A leucine on a helix, ringed by the binder's loops, is the landmark of this site on a DUF4347 domain-containing protein from Pleurocapsales. The binder is a nanobody. Every structure here is a computed model of the pair, and every outcome is predicted from those models rather than measured.

Target, possibly one domain of the protein: MSSFSGQFSNSKKPSIDLDNRTIVFISSHLANWDFLVQKVIPEARGIVIGSQADGIKEITEILSLSQCREIHLVSYGSPGCFYLGNSELSLNTLIRYTPELRSWFNIGFPVQNPNKKLPRISLYGCNVAAGDVGEEFINKLNRITGAEITASVNITNSNVLSYCG

Starting nanobody: QVQLVESGGGLVQPGGSLRLSCAASGFTLSGPLMYWVRQAPGKGPEWLSHMIGSAGTTKYTDSVKGRFTISRDNAKNTLYLQMNSLKPDDTAVYYCVAVRVGGKPTEYWGQGTQVTVSS

Predicted structure:
Amino acid sequence: MSSFSGQFSNSKKPSIDLDNRTIVFISSHLANWDFLVQKVIPEARGIVIGSQADGIKEITEILSLSQCREIHLVSYGSPGCFYLGNSELSLNTLIRYTPELRSWFNIGFPVQNPNKKLPRISLYGCNVAAGDVGEEFINKLNRITGAEITASVNITNSNVLSYCG
Amino acid sequence: QVQLVESGGGLVQPGGSLRLSCAASGFTLSGPLMYWVRQAPGKGPEWLSHMIGSAGTTKYTDSVKGRFTISRDNAKNTLYLQMNSLKPDDTAVYYCVAVRVGGKPTEYWGQGTQVTVSS
């Protein structure tokens, strides 16, 4: 009887999933970006977007490695326009980025449990939701991503950053 | 054609230093995620450090924080792990991992480099 002499206890090489923690994306265009990263609470993960990066593509790639359902985007912009690295997320660009944005939370794979929380996107650091233009931008972003969108000019409204007092 | 090659391992006395290199060919190393993992004899794999995103945001496991530094040189397509204040417990095979997303996430692994810390 011939025996198989292979390595039954062979350790598998580990793989890394980014877990389901909330992710805080911080633009390095902000003067205090490095301070903000240090203030991200342990229950969340802070990630810096480089100033020359396509931030929408970068967020898309990182979210494909994660099961998180809530992200916070800290950056600059104006009504209806929010910058992520060298990318513009705005009324003028939402259609171009629709494939990326739809993939963020896998809205093509409905949750079997209807009580699961909807995905959430929080925008900080500018008045992106202001006026008719801002409202239209928020509504379209919600429609494309399937996520509840909130926005605040003031980052201190965020509960994923801790401030030393 | 896609390769990661680790180098820089070897035998070192306690308290010593080594710099591990991980050179990529056939793809761009600076994707969304790059990391170092080690596996000591008889133990499971241990994540050590990673770089995430274009800005290279870093994080370290507690056992190496302050002693090890992850870095990369995008022009040379190379990831580094500087290891200082080495201890016998750091003896392991060290692996570099790069993640790319070209449809679905793919992990690329090096073959590993042995680090032995012994007097």

Numbering runs sequentially along each chain and follows no antibody scheme. The landmark is target Leu65, and residues not marked as the target's belong to the nanobody. Each mutant is made from and compared with the incumbent, the best design so far.

What do Lys59Glu and Pro105Arg do together? Lys59 in CDR2 lies near the like charge of target Arg21, and Pro105 in CDR3 rests against target Ser64 and Leu65.

Prediction: The mutant ranks far better and becomes the incumbent. Glu59 forms salt bridges with target Arg21 and Arg45, while Arg105 pairs with target Asp17 and lies along target Ile16 and Leu65. Better charge matching probably explains the gain, though neither mutation is tested alone.

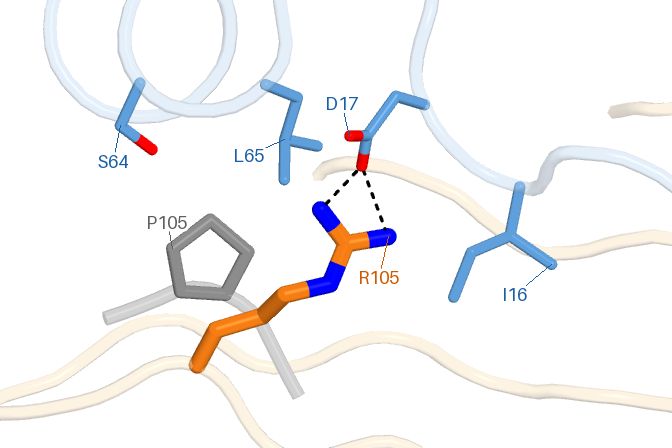
Pro105Arg is shown beside target Ile16, Asp17, Ser64 and Leu65, with the old side chain gray, the new one orange and target residues blue. Dashes in these pictures mark polar contacts in a single prediction; the text follows the consensus of the predictions, so the two can differ.

What follows from Arg105Trp, which replaces the partner of target Asp17, Ile16 and Leu65?

Prediction: The modelled interface deteriorates sharply, and the nanobody has no reliable placement. Tryptophan is bulky and cannot form the salt bridge, either of which could be responsible.

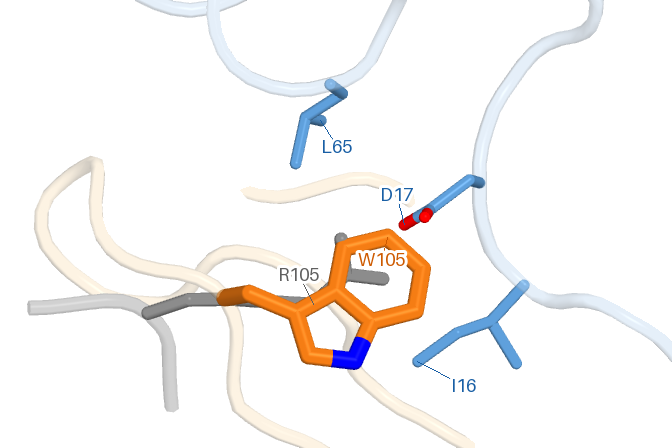
Arg105Trp is overlaid on the incumbent's pose near target Ile16, Asp17 and Leu65.

How does a mutant with Leu33Thr, Ile52Val, Ser54Glu and Glu107Thr fare? Leu33 in CDR1 touches target Leu65. In CDR2, Ile52 nestles among target Leu18, Ile47 and Ile62, and Ser54 hydrogen-bonds to target Glu58. Glu107 in CDR3 pairs with target Lys13 and touches target Ile16.

Prediction: It is predicted to bind far worse, and its pose is uncertain. Reduced hydrophobic packing, a lost salt bridge and an acid beside target Glu58 are all plausible causes.

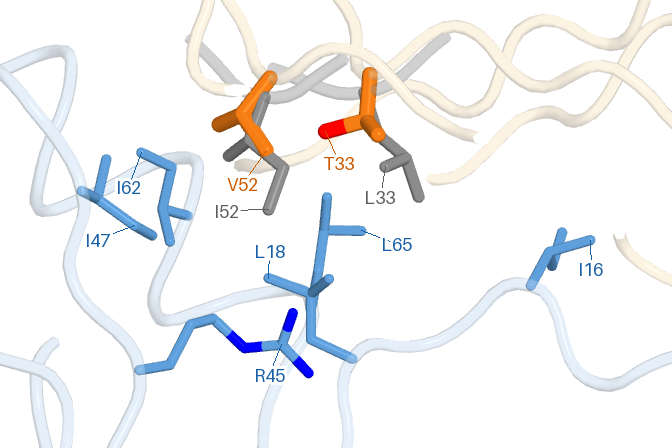
Ile52Val and Leu33Thr are overlaid on the incumbent's pose near target Leu18, Ile47, Ile62 and Leu65.

What about Leu33Ile, Tyr35Val, Thr57Ser and Val99Tyr? Leu33 and CDR3's Val99 meet target Leu65, and CDR1's Tyr35 meets target Ile16. Thr57 in CDR2 touches target Ile47 and hydrogen-bonds to the backbone of target Val48.

Prediction: The predicted effect is strongly negative. No dependable complex emerges, so contacts cannot identify the cause, although tyrosine may be too large for position 99.

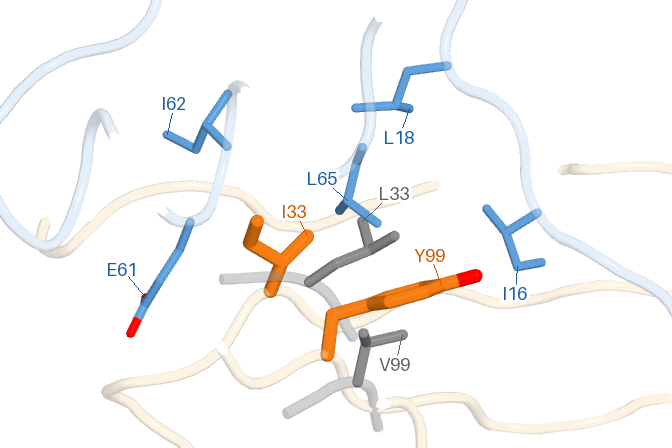
Leu33Ile and Val99Tyr appear with target Ile16, Leu18, Glu61, Ile62 and Leu65.

Where do Pro32Phe, Ser54Ala, Thr57Tyr and Arg105Tyr leave the design? Pro32 in CDR1 sits against target Glu61 and Leu65, while the others make polar links to target Glu58, Val48 and Asp17, respectively.

Prediction: It ranks far worse, without a trustworthy pose. The added rings may crowd the interface just as side-chain polar links disappear.

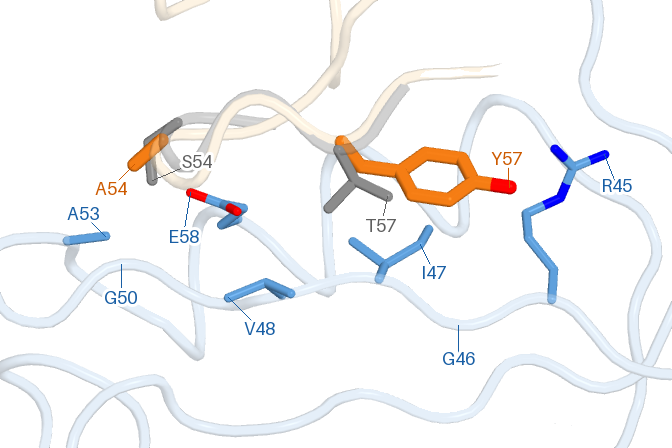
Thr57Tyr and Ser54Ala are overlaid on the incumbent's pose near target Ile47, Val48 and Glu58.

What happens when Tyr35Ser and Val99Leu replace residues touching target Ile16 and Leu65, respectively?

Prediction: The modelled interaction gets much weaker, and its geometry is unresolved. Either the missing ring or the longer side chain at 99 could disturb packing.

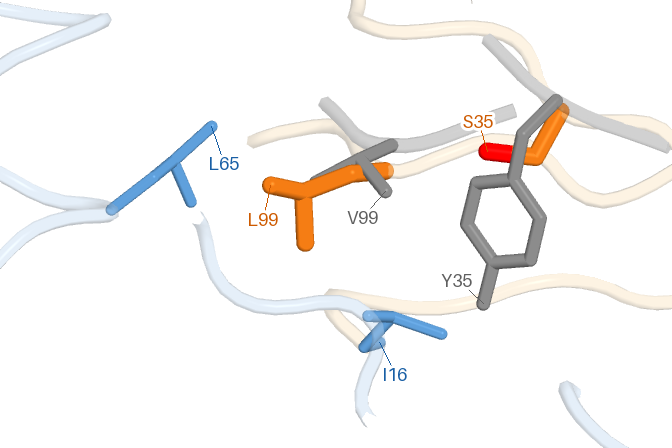
Val99Leu and Tyr35Ser are overlaid on the incumbent's pose near target Ile16 and Leu65.

And what does Val99Leu do alone, at the contact with target Leu65?

Prediction: This mutant also ranks far worse and cannot be placed reliably. Since leucine is hydrophobic too, valine's compact, beta-branched shape is probably what suits the position.

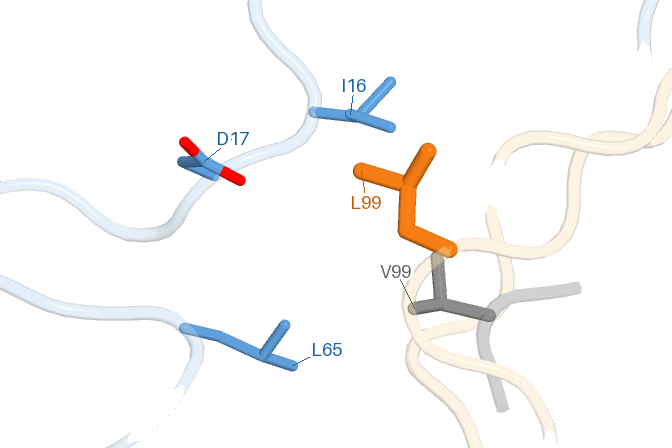
Val99Leu is overlaid on the incumbent's pose near target Ile16, Asp17 and Leu65.

What is the effect of Tyr108Lys, at a CDR3 position with no persistent target contact?

Prediction: The mutant is predicted to bind far worse. Lys108 finds no lasting partner either. Elsewhere, Gln39 leaves target Phe8, Ile52 leaves target Leu18, and Ser54 gains a hydrogen bond to target Gly50. Direct contacts do not explain the result, but the tyrosine may support the loop's shape.

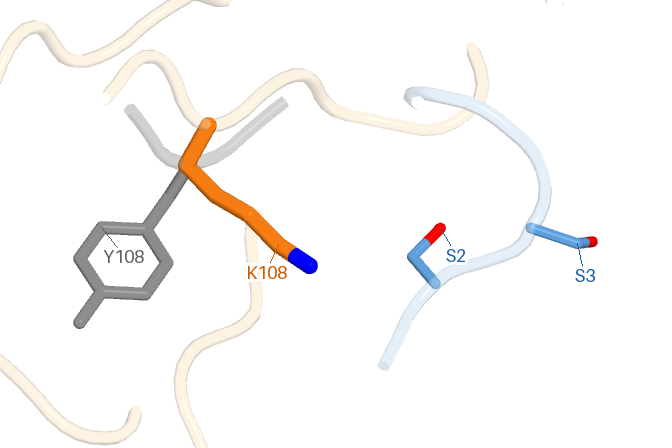
Tyr108Lys is drawn with target Ser2 and Ser3.

How does Leu33Phe fare, putting a ring where leucine meets target Leu65?

Prediction: The modelled interface deteriorates greatly. Phe33 reaches target Leu18 as well, but neighboring Pro32 loses touch with target Leu65. The ring may gain its contact at the expense of CDR1's overall fit.

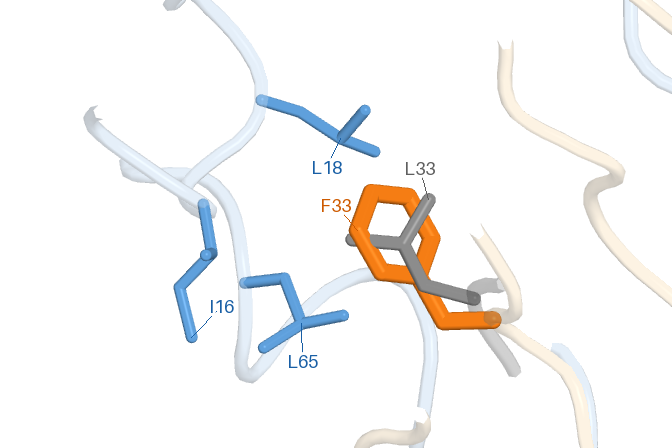
Leu33Phe appears beside target Ile16, Leu18 and Leu65.

What comes of His50Asp in CDR2, where histidine hydrogen-bonds to target Arg45?

Prediction: The predicted effect is positive, and Asp50 is carried forward. It forms a salt bridge with target Arg45, and the pose shifts so that Ile52 and the Thr57 backbone also engage that residue, while some framework contacts lapse. The benefit could come from the charge, or from removing histidine and letting CDR2 resettle.

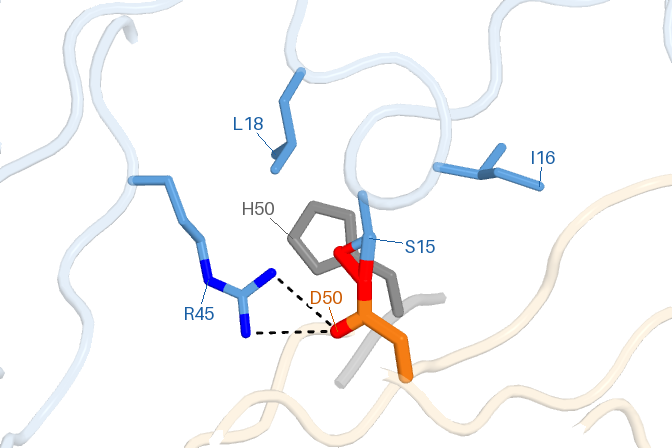
His50Asp is shown with target Ser15, Ile16, Leu18 and Arg45.

How do Met34Asn, Tyr35Val, Thr57Ser and Arg105Lys perform together? Met34 in CDR1 has no regular target partner, Tyr35 touches target Ile16, and Thr57 engages target Arg45, Ile47 and Val48. In the shifted pose, Arg105 contacts only target Leu65.

Prediction: The modelled interaction gets stronger, and all four mutations enter the incumbent. The pose moves again, with Lys105 forming a salt bridge to target Asp17 and hydrogen bonds to target Ser15 and the backbone of target Ile16. Ser57 preserves threonine's contacts, Val35 only grazes target Ile16, and Asn34 stays unengaged. Lysine's polar network is a plausible contributor, but its share is not isolated.

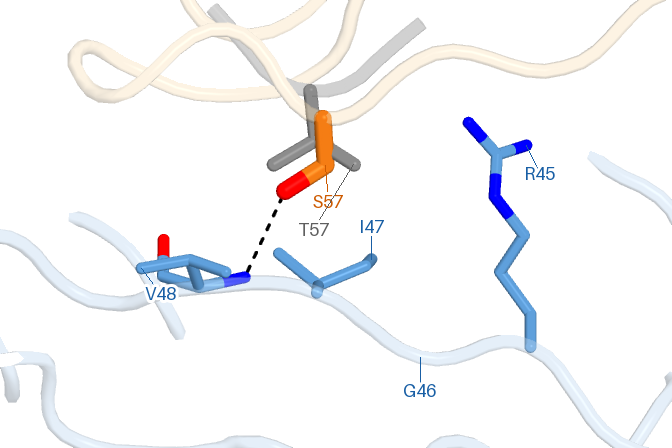
Thr57Ser is drawn alongside target Arg45, Gly46, Ile47 and Val48.

What results from Gly53Arg and Thr58Phe in CDR2 with Val97Ala and Val99Leu in CDR3? The first three positions just brush target Glu58, Arg45 and Ile16, respectively, and Val99 lies against target Ile16 and Leu65.

Prediction: The mutant ranks far worse. Arg53 gains salt bridges to target Glu58 and Glu61, but Ser54 loses its hydrogen bonds to target Glu58, and Ser57 its bond to target Arg45. That trade may be costly. Leu99 keeps valine's contacts, yet remains suspect given its earlier result alone.

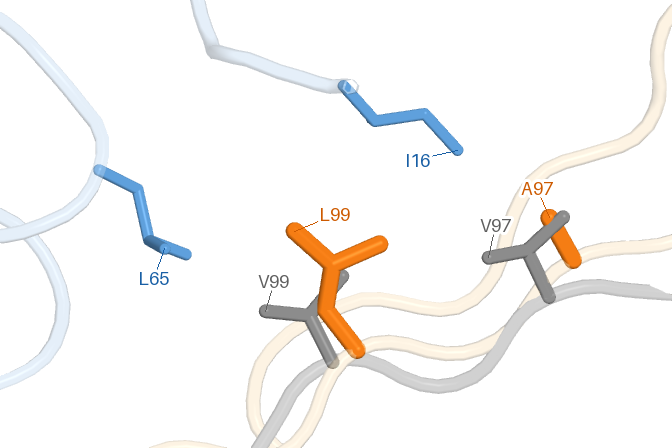
Val99Leu and Val97Ala appear with target Ile16 and Leu65.

What if Asp50Ile accompanies Ser54Gly? Asp50 pairs with target Arg45 and hydrogen-bonds to target Ser2, while Ser54 holds target Glu58 through both backbone and side chain.

Prediction: The predicted effect is roughly neutral, so the incumbent stays. Ile50 only skims target Leu18 and Arg45, and Gly54 retains the backbone bond. The salt bridge at 50 thus seems dispensable here, unless the mutations offset each other.

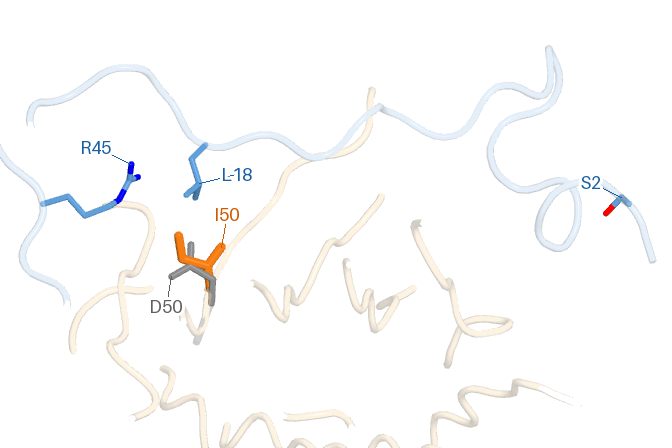
Asp50Ile is shown near target Ser2, Leu18 and Arg45.

How does Val101Thr compare, at a CDR3 position resting on target Glu61 and Leu65?

Prediction: It ranks about the same and is not kept. Thr101 loses contact with target Glu61 but still meets target Leu65, probably because threonine resembles valine in shape.

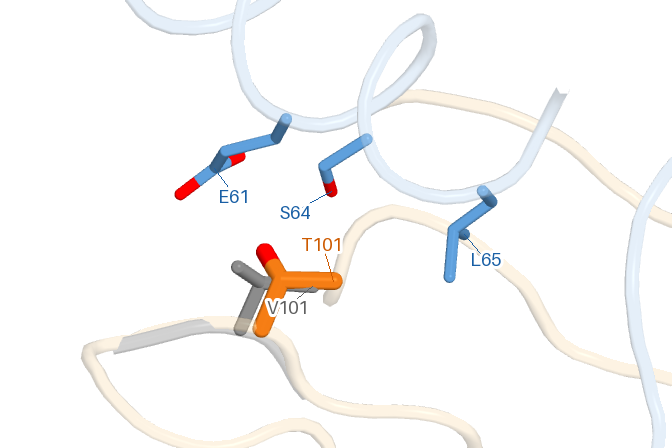
Val101Thr is drawn with target Glu61, Ser64 and Leu65.

What do Leu33Phe, Ile52Phe, Glu59Lys and Lys105Arg bring? Leu33 touches target Leu18 and Leu65, and Ile52 sits among target Leu18, Arg45, Ile47 and Ile62. Glu59 pairs with target Arg21 and Arg45, and Lys105 bonds to target Ser15, Ile16 and Asp17.

Prediction: The modelled interaction gets far weaker. Both rings find hydrophobic partners in a shifted pose, but Lys59 trades the salt bridges for a like charge near target Arg21. Arg105 keeps its salt bridge without lysine's hydrogen bonds. The charge reversal likely hurts, although Leu33Phe was already unfavorable alone.

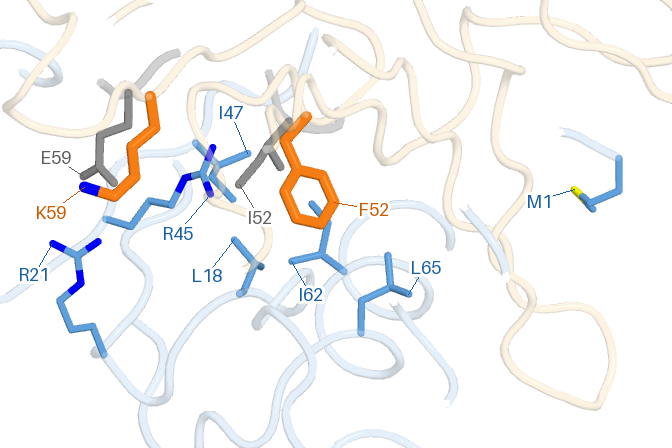
Ile52Phe and Glu59Lys appear with target Leu18, Arg21, Arg45, Ile47 and Ile62.

What does Ala55Val do in CDR2, where alanine touches target Val48?

Prediction: The modelled interface is essentially unchanged, and Ala55 remains. Valine meets the same target residue, suggesting room for a little more bulk but no reward for it.

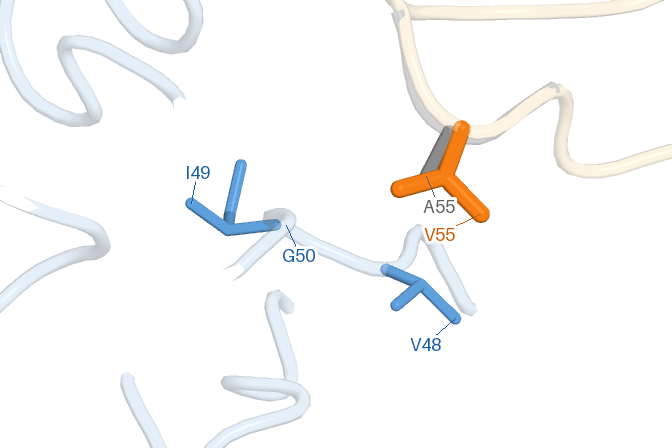
Ala55Val is shown beside target Val48, Ile49 and Gly50.

The best design overall carries Met34Asn, Tyr35Val, His50Asp, Thr57Ser, Lys59Glu and Pro105Lys. It is predicted to bind far better than the starting nanobody, and its interface is modelled with confidence.

Final nanobody: QVQLVESGGGLVQPGGSLRLSCAASGFTLSGPLNVWVRQAPGKGPEWLSDMIGSAGSTEYTDSVKGRFTISRDNAKNTLYLQMNSLKPDDTAVYYCVAVRVGGKKTEYWGQGTQVTVSS

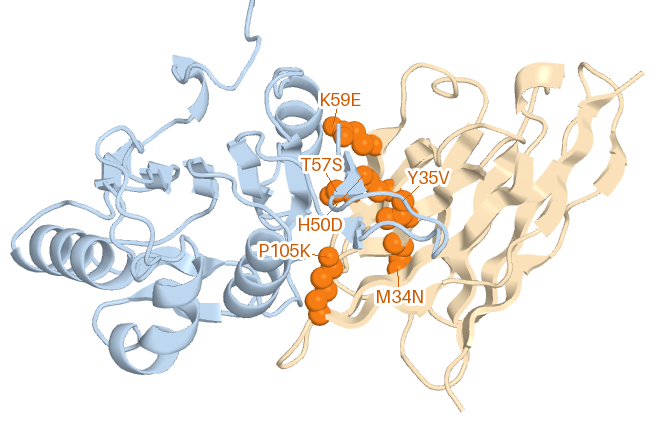
The whole final complex shows the target in pale blue and the nanobody in pale orange, with side chains that differ from the start as orange spheres.

The predictions favor matched charges around a closely fitted hydrophobic center. That means an acid at 59 facing target Arg21 and Arg45, and a base at 105 facing target Asp17. Aspartate outranks histidine at 50, though its charge may not be essential. Between these positions, Pro32, Leu33, Ile52 and Val99 cover the patch formed by target Ile16, Leu18, Ile47, Ile62 and Leu65. Small residues at 54 and 57 hydrogen-bond to target Glu58, Arg45 and Val48, while Glu107 and the framework's Trp47 and Trp109 hold the target's N-terminal stretch.

Positions 55 and 101 appear to tolerate modest swaps. The predictions disfavor phenylalanine at 33, leucine at 99, tryptophan at 105 and lysine at 108, each tested alone, and probably a positive charge at 59.